# An antibody Fv against a cyanobacterial helix-turn-helix regulator

The starting design is an antibody Fv modelled against a helix-turn-helix transcriptional regulator from Cyanophyceae, where it straddles a short loop and the surrounding helices.

Target sequence: MSNDVPQSKESPLKRRREELGLTQRDIGLALGKTDQTISNWETGIYEPKMTPREFKKLCKVLQWSLEDIPEDFGPPAFSKA

Starting design: VH: QVQLQQSGSEMARPGASVKLPCKASGDTITFPVIHWVKQRHGHGPEWIGNIITTVETVNYAEKFKNKVTLTVDRSSRTVYMHLSRLTSEDSAVYYCTRLQGLGKIGYWGQGTSLTVSS VL: DILMTQTPLSLPVSLGDQASISCRSSQNLRLNNDDDYLEWYLQRPGQSPKLLIYKVSNRASGVPDRFSGSGSGTDFTLKISRVEAEDLGIYYCFQGFDYPRTFGGGTKLEIK

The predicted pose of the binder on its target:
């Protein structure tokens, strides 16, 4: 089946948090990070860095199992040569 | 279909405490955040706070910080709003909601009418 | 707190009229992602508020296309192209960007 998720051109982090009704601020407060930090993860400007404790909490907030965890939090980078 | 079930009416005396339930039913996957809103008769809605149910993180408007406590029983999929030291100014309809629907039908409870009187 | 100011407070209309409601926020409602977390709700008498518009211009599921939202920065508008009886009630704008979440003061859409 080749039904790609049509245009998952946006951040997988953003898509998931919006599915759950969570803002960047909500994620930031849960992790002890700023909403700007979450924004920078979603745009792909910065690669996420966090402790195992923080990552475990993020997965609880987003209700991610191991197989749900995206390799990148930012948009797919396929538009370039 | 997600529904948020609230009690219809509650009565309490000044100085007492009350515990208002909000039970989520239907969609078992998406019970992640519940907001509470106060609306006095003839007034607009007023955001009280929210709870992120999977980590039990709470946020309160400053006005309600010493009045309200939000808790969750995840096994029963129920959020509770505890109101303490009740006065007549706490008489209002209280809604629980997914607020910020983000593209989905907004899920609002029908509201609990709280009356605080001698 | 982000103050949300709606105008007008009351908007008398005839059925079939176009209606326009303004909402002004005391600060921007977005960050780097270009999403403004501005919503519009309708509350009919005796009912819970109902989401009409999210992220400024997106209609919620089941909302007729006669409702449209627009705006950016701090200025936002809800338009109803042809008012129907079911559209009567009080409209609230709402910001979901910062804590505390805040609503506008409301605009009552009513028959002339």
């Amino acid at each position: 089946m080749s039904n790609d998720v049509p245009q998952s051109k946006e951040s997988p982090l953003k898509r998931r948090r919006e599915e759950l009704g969570l803002t960047q601020r909500d994620i930031g407060l849960a992790l002890g990070k700023t909403d700007q930090t979450i924004s920078n993860w979603e745009t792909g400007i910065y690669e996420p860095k966090m402790t195992p404790r923080e990552f475990k909490k993020l997965c609880k907030v987003l209700q991610w199992s191991l197989e749900d965890i995206p390799e990148d939090f930012g948009p797919p980078a396929f538009s370039k040569a | 279909q997600v529904q948020l079930q609230q009690s219809g009416s509650e009565m309490a005396r000044p100085g007492a405490s009350v515990k208002l339930p909000c039970k989520a039913s239907g969609d078992t996957i998406t019970f992640p955040v519940i907001h509470w809103v106060k609306q006095r008769h003839g007034h607009g809605p007023e955001w009280i706070g929210n709870i992120i149910t999977t980590v039990e993180t709470v946020n309160y408007a400053e006005k309600f910080k010493n009045k309200v406590t939000l808790t969750v029983d995840r096994s029963s999929r129920t959020v509770y709003m505890h109101l303490s030291r009740l006065t007549s100014e706490d008489s209002a309809v209280y809604y629980c909601t997914r607020l910020q629907g983000l593209g989905k039908i907004g899920y609002w409870g029908q509201g609990t009418s709280l009356t605080v009187s001698s | 707190d982000i103050l949300m100011t709606q105008t007008p407070l009351s908007l008398p209309v005839s059925l079939g009229d176009q209606a326009s409601i303004s909402c002004r926020s005391s600060q921007n409602l977005r960050l780097n992602n270009d999403d403004d977390y501005l919503e519009w709700y309708l509350q009919r008498p005796g009912q819970s508020p109902k989401l009409l518009i999210y992220k400024v211009s997106n209609r919620a599921s089941g909302v007729p296309d006669r409702f449209s939202g627009s705006g950016s920065g701090t200025d936002f508008t809800l338009k109803i192209s042809r008012v129907e009886a079911e559209d009567l009630g009080i409209y609230y704008c709402f910001q979901g960007f910062d804590y505390p979440r805040t609503f506008g003061g409301g605009t009552k859409l009513e028959i002339k």

Heavy- and light-chain residues carry the prefixes H: and L:, and target residues have none. Numbering runs sequentially along each chain and follows no antibody scheme. All structures here, and all gains, losses and ties in binding, are computed estimates rather than measurements.

The heavy chain supplies mostly nonpolar contacts. H:P32 rests on L20, H:V33 and H:I52 meet the loop residue L22, and H:V55 lies against K60 and V61. H:T54 and H:R98 hydrogen-bond to the target backbone. The light chain is more polar, with salt bridges from L:D35 to K14, L:K55 to E18 and L:R101 to D26. This Fv is the first working design, the reference for each new design until one improves on it.

## 1. H:L102→G

The mutation removes a CDR-H3 side chain that leans on E18. Swapping in glycine is predicted to leave an equally good binder, and leucine stays. The glycine backbone hydrogen-bonds to the backbone of E18, which may offset the lost packing.

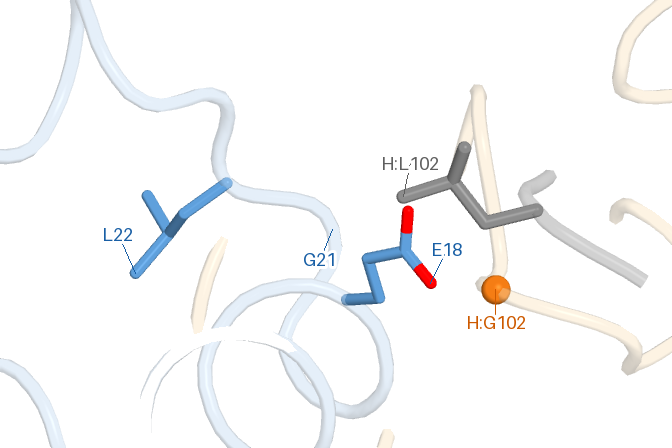
H:L102→G, with the old side chain in gray, the new residue in orange and target residues E18, G21 and L22 in blue. Dashes in these pictures mark polar contacts in a single prediction; the text follows the consensus of the predictions, so the two can differ.

## 2. H:L102→S

The same leucine beside E18 becomes a small, polar serine. This variant's computed binding parallels that of the working design, which is unchanged. Serine only grazes E18 and E19, suggesting that the leucine's packing contributes little.

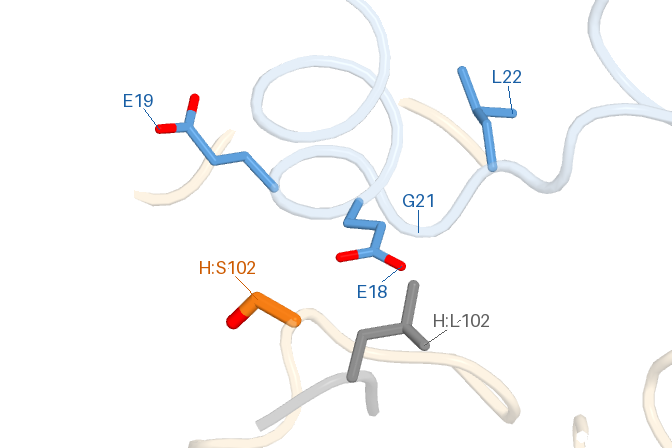
H:L102→S with target residues E18, E19, G21 and L22.

## 3. H:P32→A

Alanine replaces the CDR-H1 proline that rests on L20. Relative to the working design, H:P32→A is predicted to bind better, and it is carried forward.

Alanine keeps the L20 contact, while nearby H:T28 gains hydrogen bonds to Q63 through its backbone and side chain. Elsewhere, L:Y99 loses contact with R25. Proline restricts backbone geometry, so removing it may let the loop settle toward Q63.

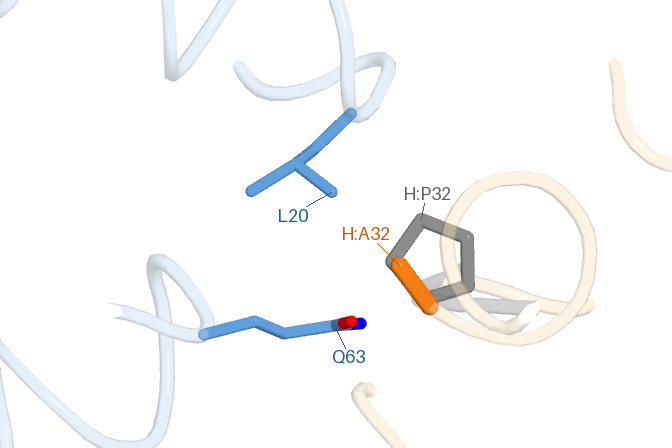
H:P32→A with target residues L20 and Q63.

## 4. L:N33→Q

This mutation lengthens a CDR-L1 amide side chain that has no lasting contact with the target. With glutamine swapped in, the Fv is expected to bind just as well, and asparagine is retained. Glutamine also finds no partner, which probably explains the tie.

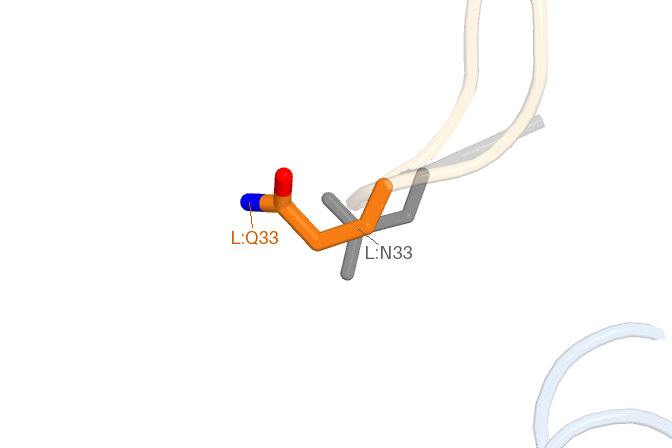
L:N33→Q, with no target residue near enough to be drawn.

## 5. H:L102→G

Glycine is now tried in the H:A32 background, where the leucine touches both E18 and E19. The variant's predicted binding matches that of the working design, and it is not adopted. The backbone hydrogen bond to E18 appears again, and H:I52 gains contact with D26. Main-chain contact seems an adequate substitute for the side chain.

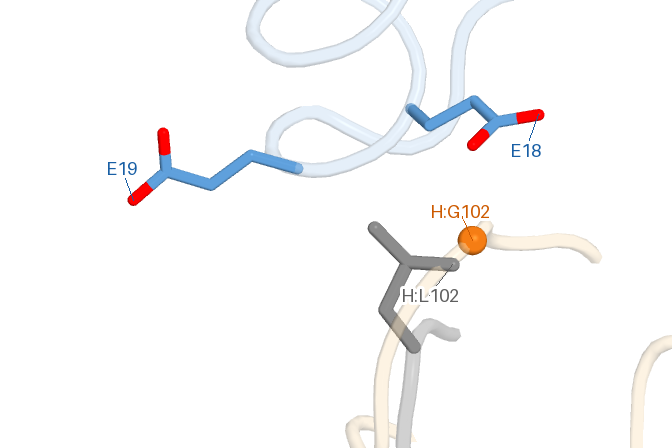
H:L102→G with target residues E18 and E19.

## 6. H:V55→T

In CDR-H2, the valine against K60 and V61 trades a methyl group for a hydroxyl. Compared with the working design, the mutant is predicted to bind about the same, so valine remains. Threonine meets the same residues, probably because it preserves the branched shape.

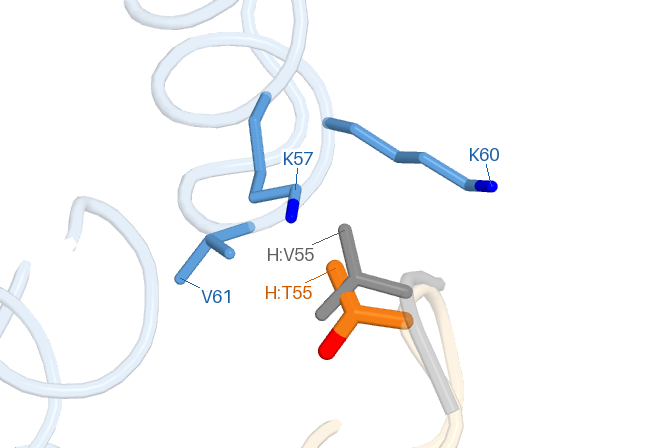
H:V55→T with target residues K57, K60 and V61.

## 7. L:L31→V

A CDR-L1 leucine lying against the target's D35 is shortened. Introducing valine leaves modelled binding about as strong, and leucine is kept. Valine merely brushes Q24, D35 and Q36, while H:R98 gains packing against L20. A snug hydrophobic fit on this polar patch appears dispensable.

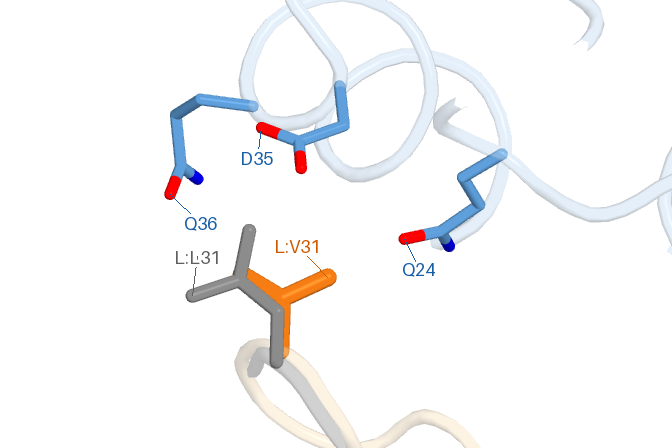
L:L31→V with target residues Q24, D35 and Q36.

## 8. H:I29→N

A polar amide replaces the CDR-H1 isoleucine that touches E19 and L20. This variant's computed binding is level with that of the working design, which stands.

Asparagine stays against L20 and hydrogen-bonds to R16. H:V33 gains contact with G21, and H:L102 with G21 and L22, but H:T28 loses its bonds to Q63. The gains and losses may cancel.

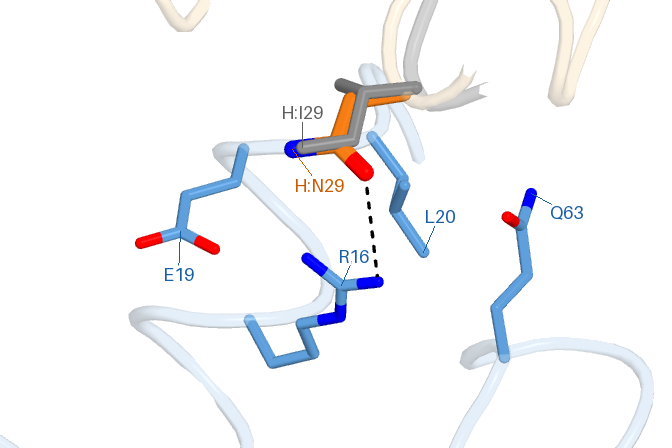
H:I29→N with target residues R16, E19, L20 and Q63.

## 9. L:N32→T

Threonine replaces a CDR-L1 asparagine that hydrogen-bonds to Q36 and S39. Relative to the working design, binding is expected to be similar, and the mutation is set aside. Threonine makes no persistent contact, while H:V33 picks up G21. The lost bonds may be worth little because water can satisfy the same groups.

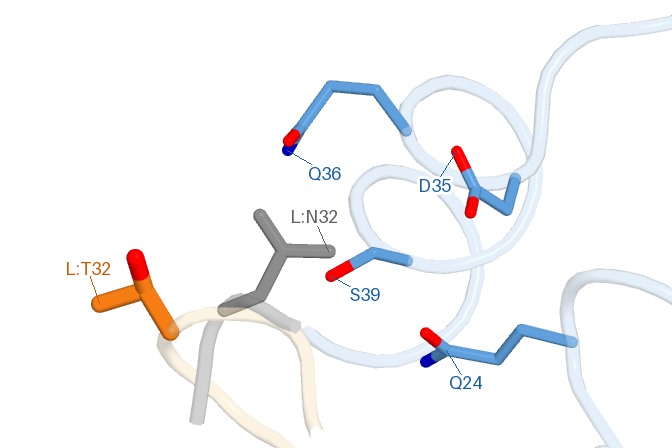
L:N32→T with target residues Q24, D35, Q36 and S39.

## 10. L:Y37→L

This CDR-L1 tyrosine hydrogen-bonds to R17 and E18 and sits against T23. Swapping in leucine is predicted to make a stronger binder, which becomes the working design.

Leucine keeps only the T23 contact. L:D34 also loses its salt bridges to K14 and R17, and L:N32 its bond to S39. In exchange, H:V33 and H:L102 close onto G21, and H:I52 onto V61. The smaller side chain may let the heavy chain seat more closely, with that packing outweighing the lost polar bonds.

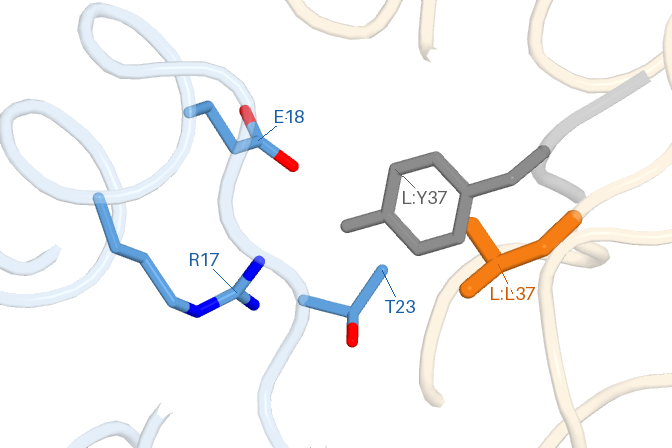
L:Y37→L with target residues R17, E18 and T23.

## 11. H:T57→F/L:Y99→N

H:T57 in CDR-H2, which skims A30 and K57, becomes phenylalanine. L:Y99 in CDR-L3, which hydrogen-bonds to D26 and lies on L29, becomes asparagine. The variant outperforms the working design in predicted binding, and both mutations are carried forward.

The phenylalanine covers L29 and A30, whereas the asparagine scarcely reaches L29 and makes no bond to D26. H:V55 loses contact with K57, and H:L102 with T23. An aromatic ring plausibly suits this nonpolar helix surface, but neither mutation is tested alone, so the gain belongs to the pair.

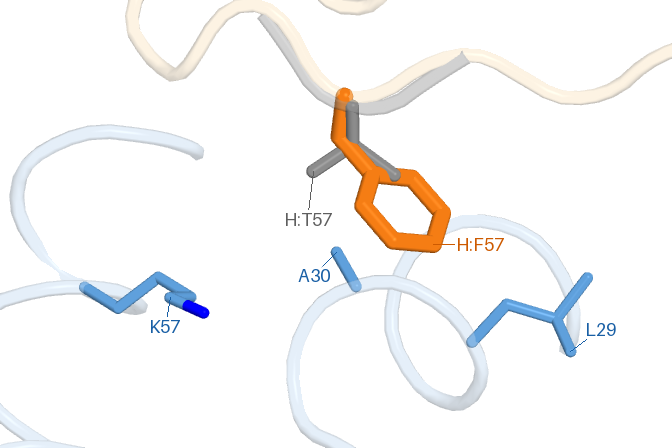
H:T57→F with target residues L29, A30 and K57.

## 12. H:L102→Y

The CDR-H3 leucine, now against E18 and G21, becomes a bulkier tyrosine. Against the working design, this mutant is predicted to bind about equally, and leucine stays. Tyrosine touches the same residues. Together with the glycine and serine designs, this suggests a position with little preference for size.

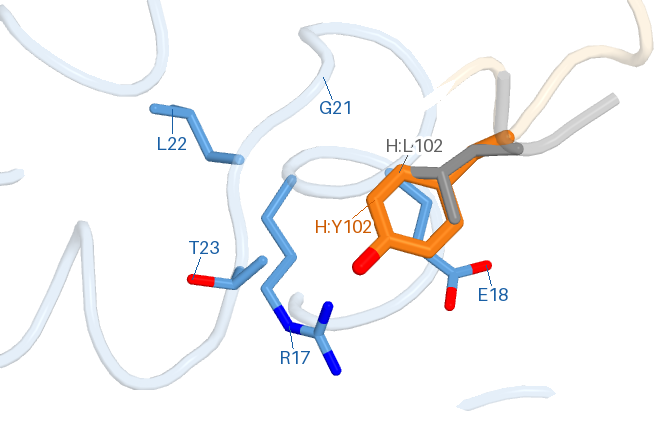
H:L102→Y with target residues R17, E18, G21, L22 and T23.

## 13. L:D98→T

The mutation removes the charge of a CDR-L3 aspartate that forms a salt bridge with R25. Substituting threonine is expected to give a comparable binder, and aspartate is retained. Threonine has only a glancing contact with R25, while H:Q100 gains contact with G21. The salt bridge may do little more than repay the cost of desolvating its charges.

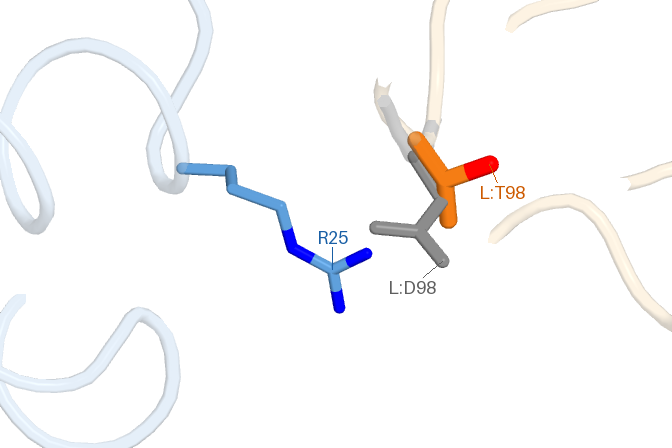
L:D98→T with target residue R25.

## 14. H:N59→G/L:R101→Y

H:N59 in CDR-H2, in faint contact with L29, becomes glycine. L:R101 in CDR-L3, the salt-bridge partner of D26, becomes tyrosine. In computed binding the variant underperforms the working design, and neither mutation is kept.

Glycine has no stable contact, and tyrosine offers D26 a neutral hydrogen bond in place of a countercharge. Losing the ion pair is a plausible cause, but glycine could also loosen CDR-H2, and this design cannot separate the effects.

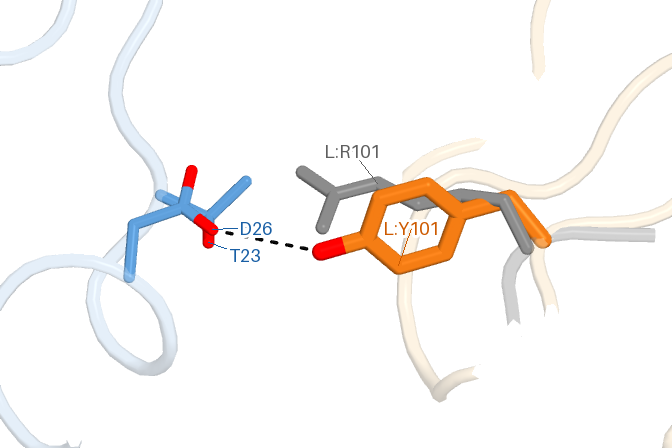
L:R101→Y with target residues T23 and D26.

## 15. H:K104→S

Serine replaces a CDR-H3 lysine that just reaches E19. Relative to the working design, predicted binding is about the same, and lysine stays. Serine does not engage the target, so the lysine's marginal contact probably adds little.

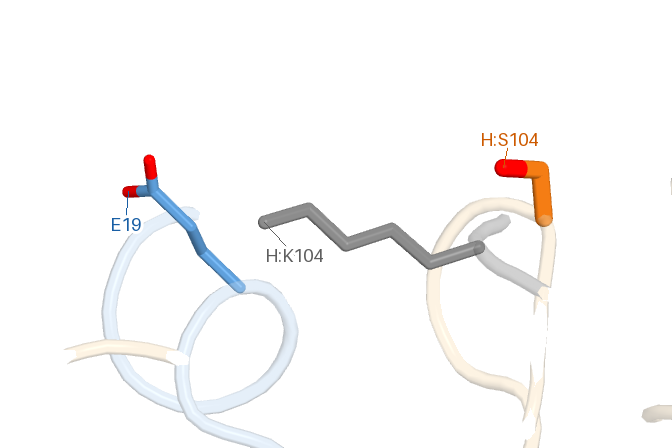
H:K104→S with target residue E19.

## The resulting design

The best design overall is design 11, which carries H:P32→A/H:T57→F/L:Y37→L/L:Y99→N and is predicted to bind far better than the starting Fv.

Final design: VH: QVQLQQSGSEMARPGASVKLPCKASGDTITFAVIHWVKQRHGHGPEWIGNIITTVEFVNYAEKFKNKVTLTVDRSSRTVYMHLSRLTSEDSAVYYCTRLQGLGKIGYWGQGTSLTVSS VL: DILMTQTPLSLPVSLGDQASISCRSSQNLRLNNDDDLLEWYLQRPGQSPKLLIYKVSNRASGVPDRFSGSGSGTDFTLKISRVEAEDLGIYYCFQGFDNPRTFGGGTKLEIK

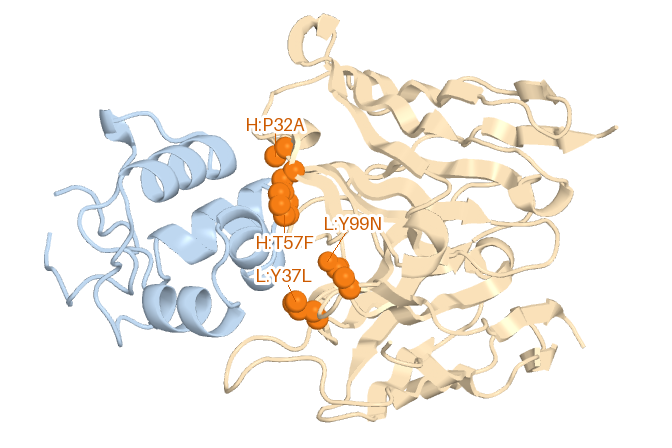
The whole final complex, with the target in pale blue, the binder in pale orange and side chains that differ from the start as orange spheres.

## What this target wants from a binder

The predictions favor nonpolar cover for the stretch from L20 to T23 and the helix surfaces beside it. They prefer alanine to proline at H:32, against L20, and leucine to tyrosine at L:37, against T23. They also favor phenylalanine at H:57, over L29 and A30, when paired with asparagine at L:99. The aliphatic H:V33 and H:I52 cover G21, L22 and V61, though neither is varied here. At H:55, either valine or threonine serves against K60 and V61.

Polar contacts surround this packing. H:T28 bonds to Q63, H:T54 and H:R98 bond to the backbones of K60 and E19, and L:D35 and L:K55 pair with K14 and E18. These roles rest on the modelled structure alone. A positive charge at L:101, facing D26, looks worth keeping, and the change to avoid is tyrosine there combined with glycine at H:59.

The substitutions tried at H:29, H:102, H:104, L:31 to L:33 and L:98 make little predicted difference. Overall, the predictions favor a close fit around the target's short loop, even at the expense of some hydrogen bonds and salt bridges.